Reading the interface of a minibinder against a TPM domain protein

Our target is a TPM domain-containing protein from Gammaproteobacteria, or possibly one domain of it. Its sequence is: MEQILSQLLKHIDAIAREKNRDVLFVHFDHYVHPDRNADSVRQMLIGWLEQQGIGYMQCLGVDQTVHSEIYLGGLYLDVPFDLHHKTYQKLSRYLEDEQGNMKIKGIQFFVLSLGLALELESEWDKLACSCLRC

We begin with a minibinder of 86 residues: SKIREIIIAILKILIEILRSLREEPSKSEEEKKEKRKIAMIAKIILEALVEIAEENGDFDEEVKELMREVLKNAYFILYPNKGENQ

Backbone model:
């Protein structure tokens, strides 16, 4: 019961709309649900986020109702996408080099703009596949 | 099973289509929008295949890994890397 509810995670698009801003999230190339590897890159990032006091939340990227076994391990990072924000600067220095390339193998760093989140919502509404949203 | 083999074949086709779209540079915003629509359709197909695989007991590790690969490629088409939204 409780694990089924945790598998109905918010989509990053919905988070962007709720926060009314651009949102930051990460993808892990080798995540397999459930993550049992205490030394995984994902667990290392979670540990670092907690050490820094940075909020995060599991999130889904492209799908409203994807089965938990194929959840990709994505994490919303509760940090504004703002180049002058000290927490963003800390996060950026940890994850990427001066050219914006990833410093840590197996992590991909994404921004979803509010504008794109609204556009994707509109495109989903146009598709004749509403049964897939149940 | 025959159903399992069909699921795998469809998943591999989706992966090839999506990888091709990812590797092709988009020349315009309209091309990006078209690619996003294709990724959305691929996800709809994937959700149907998840239901079929679950009902038939074909939701094994090989099938799951292919499904994850479809989602990953769709993910990278729908959501630009941070470098695109500076």

The site on the target combines strand residues, including Phe25, His27 and Phe110, with helical stretches around Glu69 and Trp124. The binder meets it with its second and third helices and the loop that follows them. Every structure and every change in binding here is computed, and none is measured. Each trial alters the best design so far, which we call the incumbent, and is judged against it.

We start with Y79R, which is predicted to reduce affinity sharply. The binder's Tyr79, in the loop after helix 3, nestles among the target's Ile12, Phe25, Val62, Leu112 and Leu120 and hydrogen bonds to Asp13 and the Gly61 backbone. The arginine variant cannot be placed reliably, so we have no new contacts to read. A charged group probably suits these oily surroundings poorly. We keep the starting design.

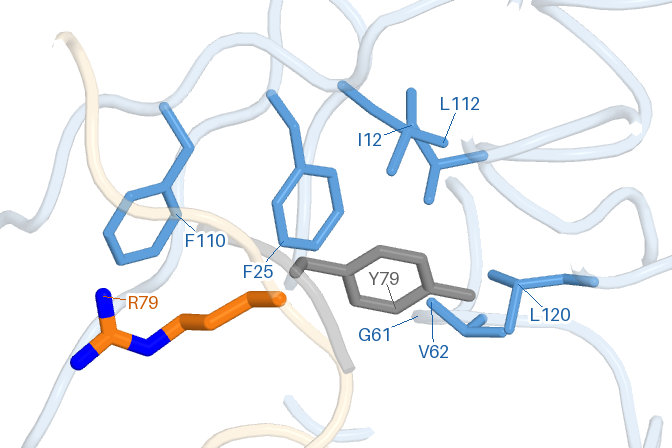
Y79R is shown with the old side chain in gray, the new one in orange and target residues in blue, including Ile12, Phe25 and Leu112. Each close-up shows one of several predicted models, with close polar atoms joined by dashes; some don't hold up in repeat predictions, and the text doesn't count them.

Given Y79I+N85F, the variant is expected to roughly equal the incumbent, which stays. The binder's Ile79 lacks the tyrosine's hydrogen bonds and touches only the target's Val62 and Phe110. Position 85, previously without a steady partner, now reaches the target's Phe81, Val111 and Ser113. A gain there may offset a loss at 79, but the pair does not let us separate them.

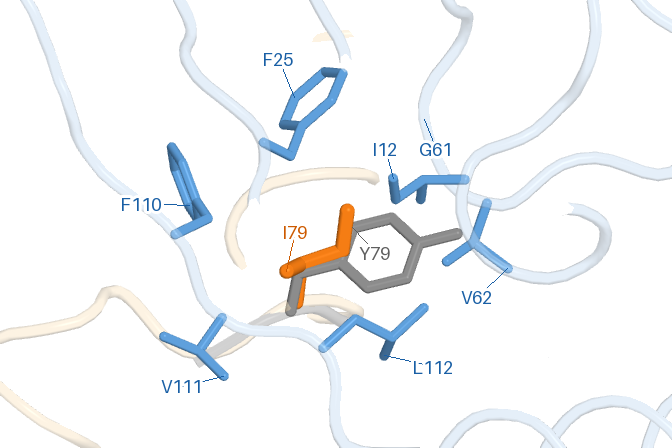
Y79I is shown among target residues including Phe25, Val62 and Phe110.

After N85M, predicted binding is about unchanged. The methionine rests against the target's Val111, where asparagine made no lasting contact. A small hydrophobic touch so near the binder's end seems to add little, and we leave it behind.

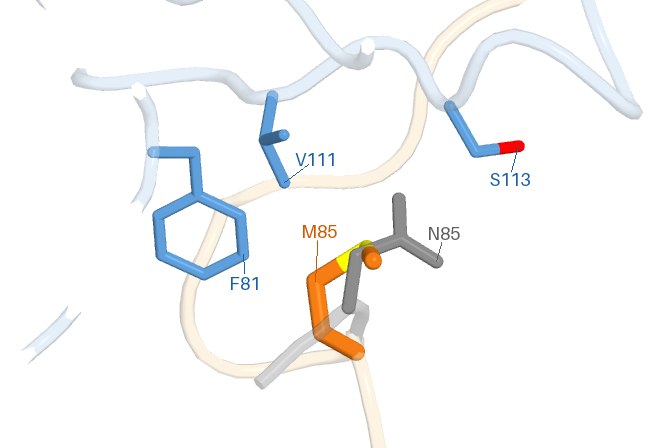
N85M appears beside the target's Phe81, Val111 and Ser113.

The binder with K43D is a stronger predicted hit than the incumbent. On helix 2, Lys43 lay against the target's Val62 and Trp124, whereas aspartate lies against Leu9 and Trp124. The surroundings shift too: the binder's Leu46 and Glu47 pick up the target's Leu8, and Glu47 also meets Ser6, while some contacts with the target's His67 and Ile70 go. Perhaps removing the long, positive side chain lets the target's N-terminal segment settle against this helix. We carry K43D forward.

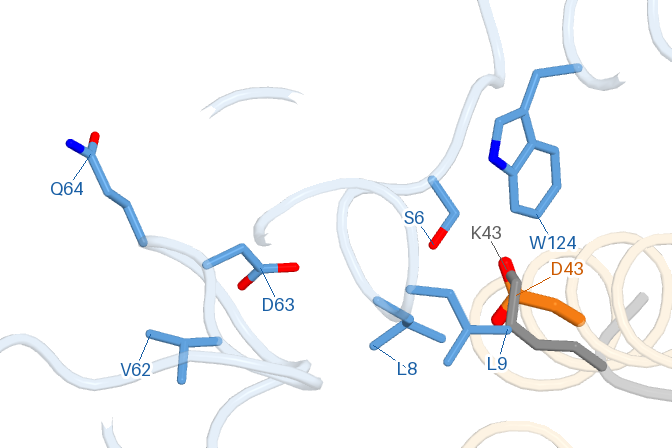
K43D is drawn with target residues including Leu8, Leu9, Val62 and Trp124.

Grafting Y75H onto the incumbent leaves its modelled grip about the same. Tyr75, on binder helix 3, contacts the target's Phe25, His27 and Leu60. Histidine keeps Phe25 and Leu60 and exchanges His27 for Phe110. The smaller ring appears to be an even trade, so tyrosine stays.

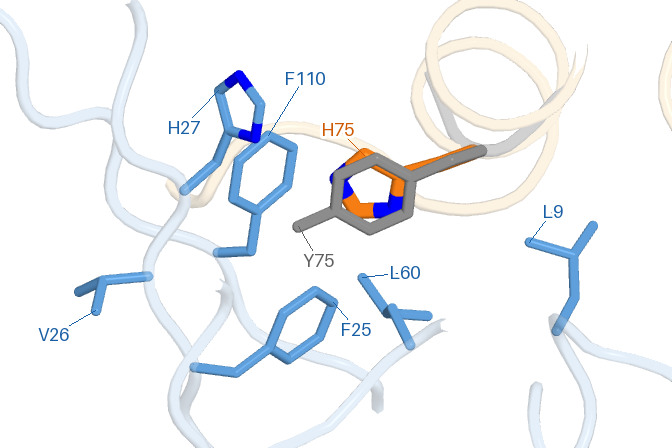
Y75H is seen with the target's Phe25, His27, Leu60 and Phe110.

Now we evaluate K82R, and the result is predicted to bind about as tightly as the incumbent. The binder's loop residue Lys82 forms a salt bridge with the target's Glu96, a hydrogen bond to Tyr88 and a backbone pairing with Phe109. Arginine loses the Tyr88 bond and some aromatic packing, but preserves the bridge and the pairing, which apparently suffices. We retain lysine.

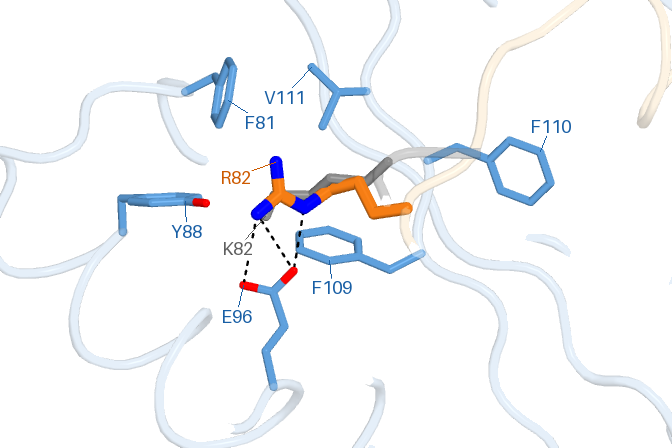
K82R is shown near the target's Tyr88, Glu96 and Phe109.

L78Y is classed as neutral for predicted affinity. Leu78, at the end of binder helix 3, touches the target's Leu9 and Leu120. Tyrosine keeps both and adds hydrogen bonds to the target's Asp13 and Trp124. Why no gain? Polar groups must give up water to bond with each other, and that cost may cancel the benefit. The incumbent stands.

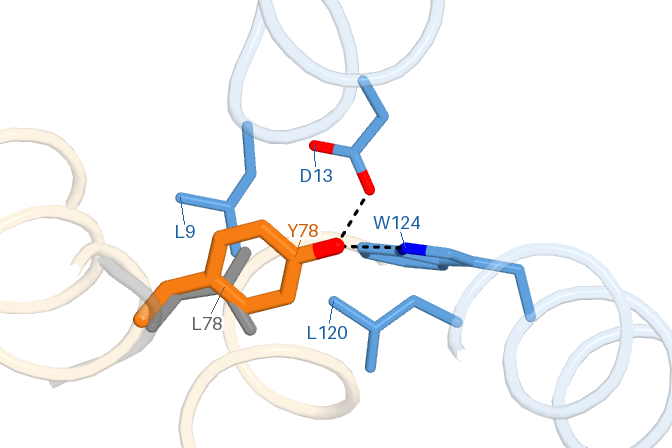
L78Y appears with the target's Leu9, Asp13, Leu120 and Trp124.

With R68D, the variant is expected to fall short of the incumbent. Arg68, on binder helix 3, hydrogen bonds to the backbone of the target's Glu69 and lies along Ile70 and Leu72. Aspartate retains only Leu72, and the salt bridge from the binder's Lys64 to the target's Glu69 also disappears. The likely problem is that aspartate has neither arginine's reach nor its hydrogen bond donors. We discard it.

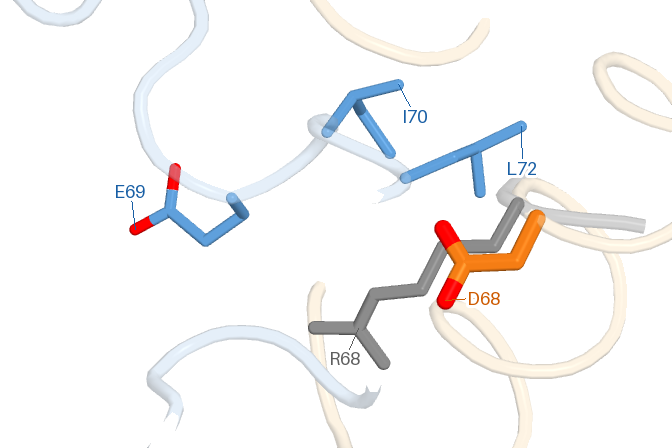
R68D is drawn beside the target's Glu69, Ile70 and Leu72.

Computed binding after K82I is essentially unchanged. Isoleucine gives up the lysine's links to the target's Glu96 and Tyr88, yet keeps the backbone hydrogen bond with Phe109 and packing along Phe109, Phe110 and Val111. Taken with the arginine result, this suggests that backbone pairing and packing matter more here than charge. Lys82 remains in the binder.

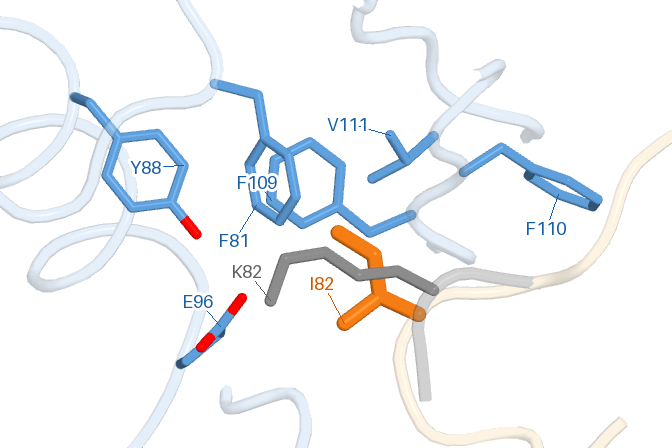
K82I is shown with the target's Glu96, Phe109, Phe110 and Val111.

The binder carrying R68V is a far weaker predicted hit than the incumbent. Like aspartate, valine touches the target's Leu72 but loses Ile70 and the Glu69 backbone bond. An uncharged replacement therefore suffers too, pointing to the loss of arginine's own interactions. The contacts do not clearly explain why the drop is larger, although valine's branching is generally unfavorable in a helix. We keep arginine.

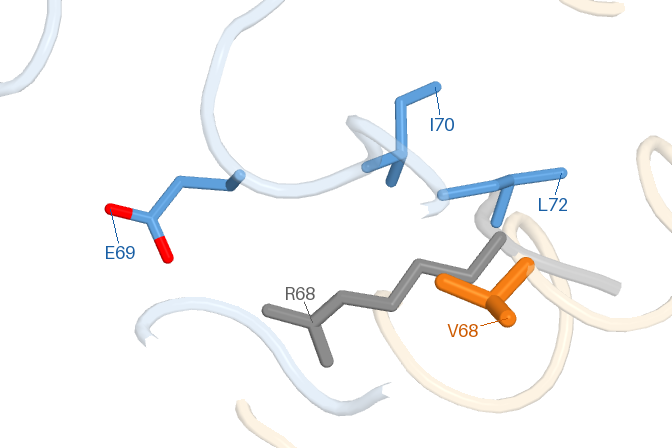
R68V is seen next to the target's Glu69, Ile70 and Leu72.

Putting F59W into the incumbent makes no appreciable difference to its predicted hold. Phe59, in the loop between binder helices 2 and 3, leans on the target's Val66, and tryptophan extends that contact to Glu69. The extra ring surface seems to buy little, and we pass it over.

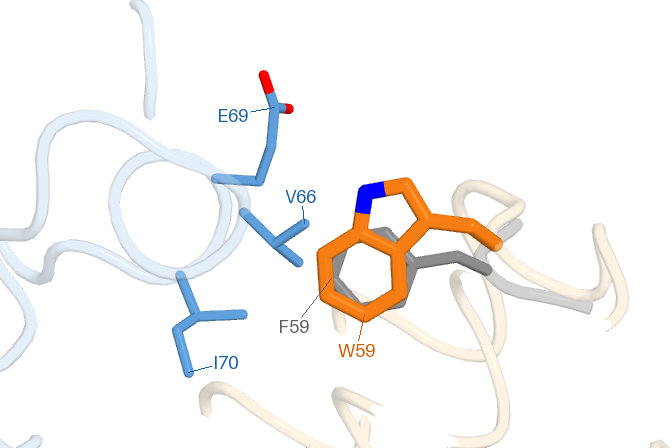
F59W appears alongside the target's Val66, Glu69 and Ile70.

Next under evaluation is E47I, modelled as about as tight a binder as the incumbent. Glu47 on binder helix 2 contacts the target's Ser6 and Leu8, while isoleucine contacts Gln7. This looks like swapping one modest contact with a target loop for another, and glutamate stays.

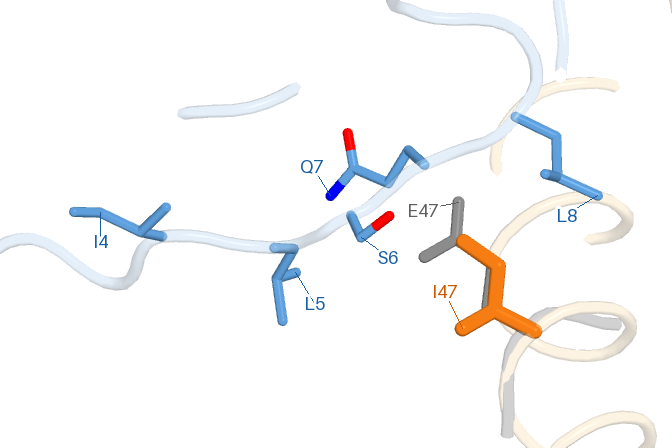
E47I is drawn against the target segment from Ile4 to Leu8.

Y79R, now on the design carrying Asp43, is rated as lowering predicted affinity. This time we can inspect the contacts. Arginine keeps the hydrogen bond to the target's Leu9 backbone, still touches Phe25 and Leu112, and forms a salt bridge with Asp13, but loses Ile12. The bridge apparently cannot repay the cost of putting a charge among hydrophobic neighbors. We keep tyrosine.

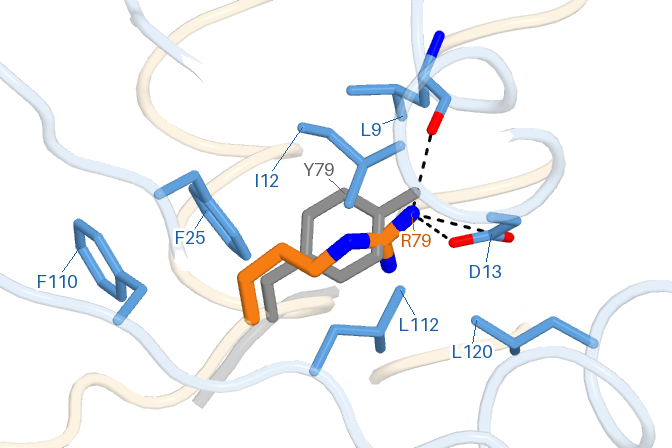
Y79R is shown among the target's Leu9, Ile12, Asp13, Phe25 and Leu112.

Given M40G, we expect weaker binding than the incumbent's. Met40 on binder helix 2 spreads across the target's Leu120, Glu123, Trp124 and Leu127, whereas glycine only grazes the last two. Removing the side chain probably leaves this helical face poorly covered, and glycine may also destabilize the binder's helix. Methionine stays.

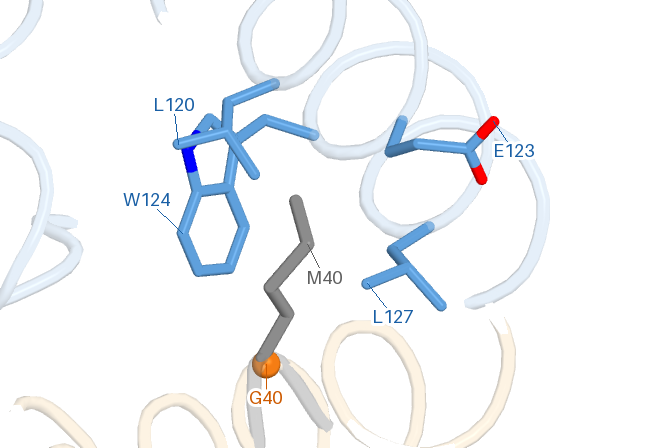
M40G appears opposite the target's Leu120, Glu123, Trp124 and Leu127.

After N81K, predicted binding improves. At this binder loop position, both asparagine and lysine hydrogen bond to the target's Gln108 and touch Phe110, so the local contacts do not explain the gain. Nearby, the binder's Tyr75 leaves the target's Phe25, gains Leu9 and Leu72, and hydrogen bonds to His27, though we cannot say that this is the cause. N81K joins K43D in the incumbent.

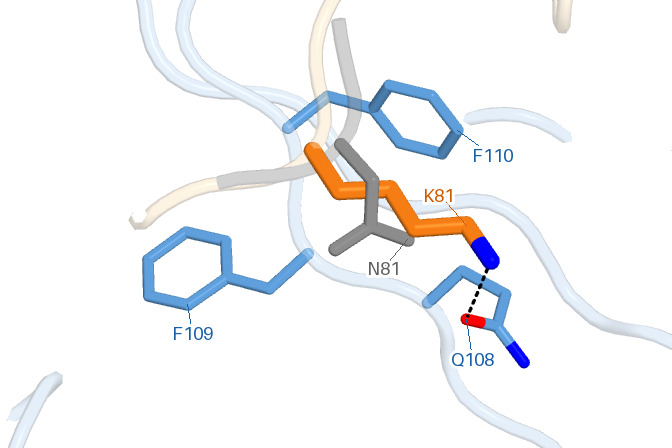
N81K is seen with the target's Gln108, Phe109 and Phe110.

The binder with D43E+K81A is predicted to be a comparable hit. Its Glu43 keeps the target's Leu9 and Trp124 but drops a hydrogen bond to Ser6. Its Ala81 loses the bond to the target's Gln108 and only brushes Phe109 and Phe110. Unless the substitutions offset each other, either acid serves at 43, and lysine is not essential at 81. We continue with Asp43 and Lys81.

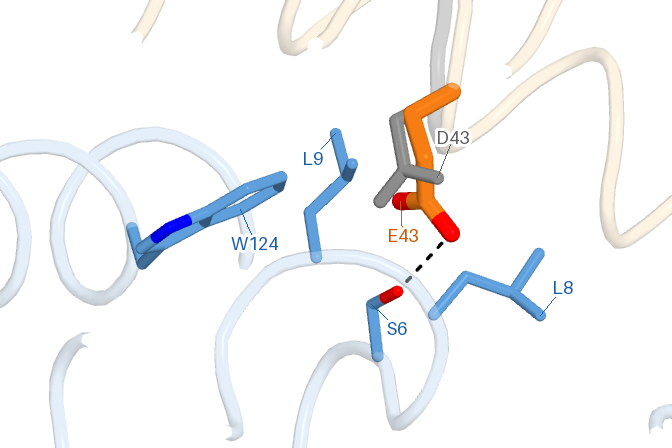
D43E is drawn with the target's Ser6, Leu8, Leu9 and Trp124.

Grafting Y75L+L78I onto the incumbent improves its modelled grip. On binder helix 3, Leu75 keeps contact with the target's His27 and Leu60 and gains Phe25, giving up Leu9, Leu72 and the hydrogen bond to His27. Position 78 moves from the target's Leu9 and Leu120 to Trp124, and the binder's Arg36 now meets Leu120. These aliphatic side chains may fit the surface better together, but neither can take the credit alone. Both are carried forward.

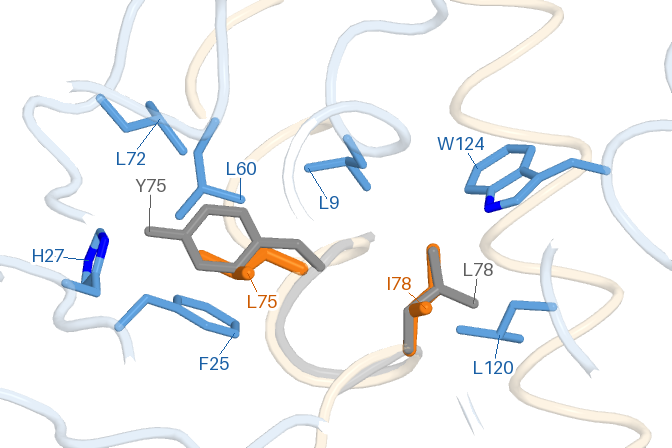
Y75L+L78I is shown with target residues including Phe25, His27, Leu60 and Trp124.

We turn to E34R, which is predicted to bind about as tightly as the incumbent. Neither side chain at this position on binder helix 2 makes a persistent contact with the target, which is probably why reversing the charge matters so little. We do not adopt it.

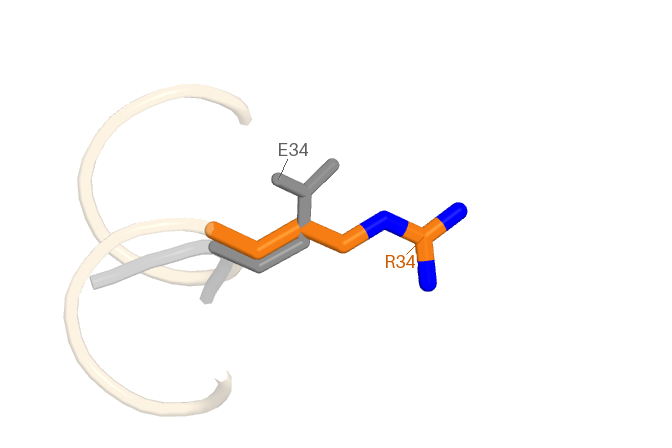
E34R is shown with no target residue close enough to be drawn.

The best design overall carries K43D+Y75L+L78I+N81K. It has a confidently modelled interface and is predicted to bind far better than the start. Its sequence is: SKIREIIIAILKILIEILRSLREEPSKSEEEKKEKRKIAMIADIILEALVEIAEENGDFDEEVKELMREVLKNALFIIYPKKGENQ

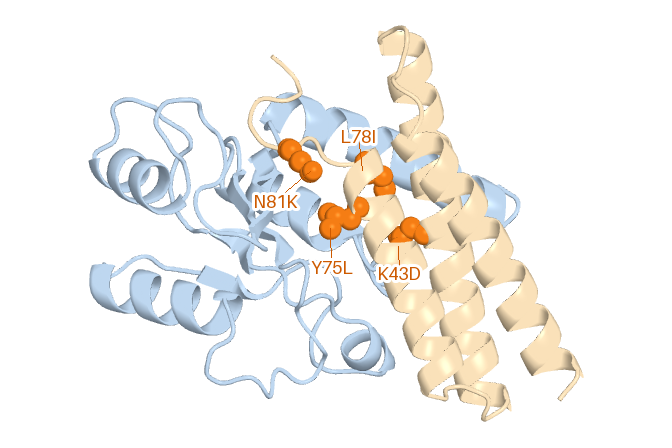
The whole final complex shows the target in pale blue, the binder in pale orange and the side chains that differ from the start as orange spheres.

So what does this target want? The predictions favor a long hydrophobic side chain like methionine at binder position 40, covering the target helix around Trp124. They favor arginine at 68, reaching the target's Glu69 backbone while lying along Ile70 and Leu72. And they favor tyrosine at 79, combining hydrophobic packing against the target's Ile12, Phe25 and Leu112 with a hydrogen bond to Asp13.

Around those anchors, the predictions prefer an acidic residue over lysine at binder position 43, and leucine at 75 together with isoleucine at 78. Lysine is favored over asparagine at 81 for reasons that remain unclear, while 82 accepts lysine, arginine or isoleucine, each preserving the backbone pairing with the target's Phe109. Extra contacts at binder positions 59 and 85 bring no clear predicted benefit. What the predictions tell us to avoid is stripping the side chain from 40, shortening it at 68, or placing arginine at 79, even with a salt bridge on offer.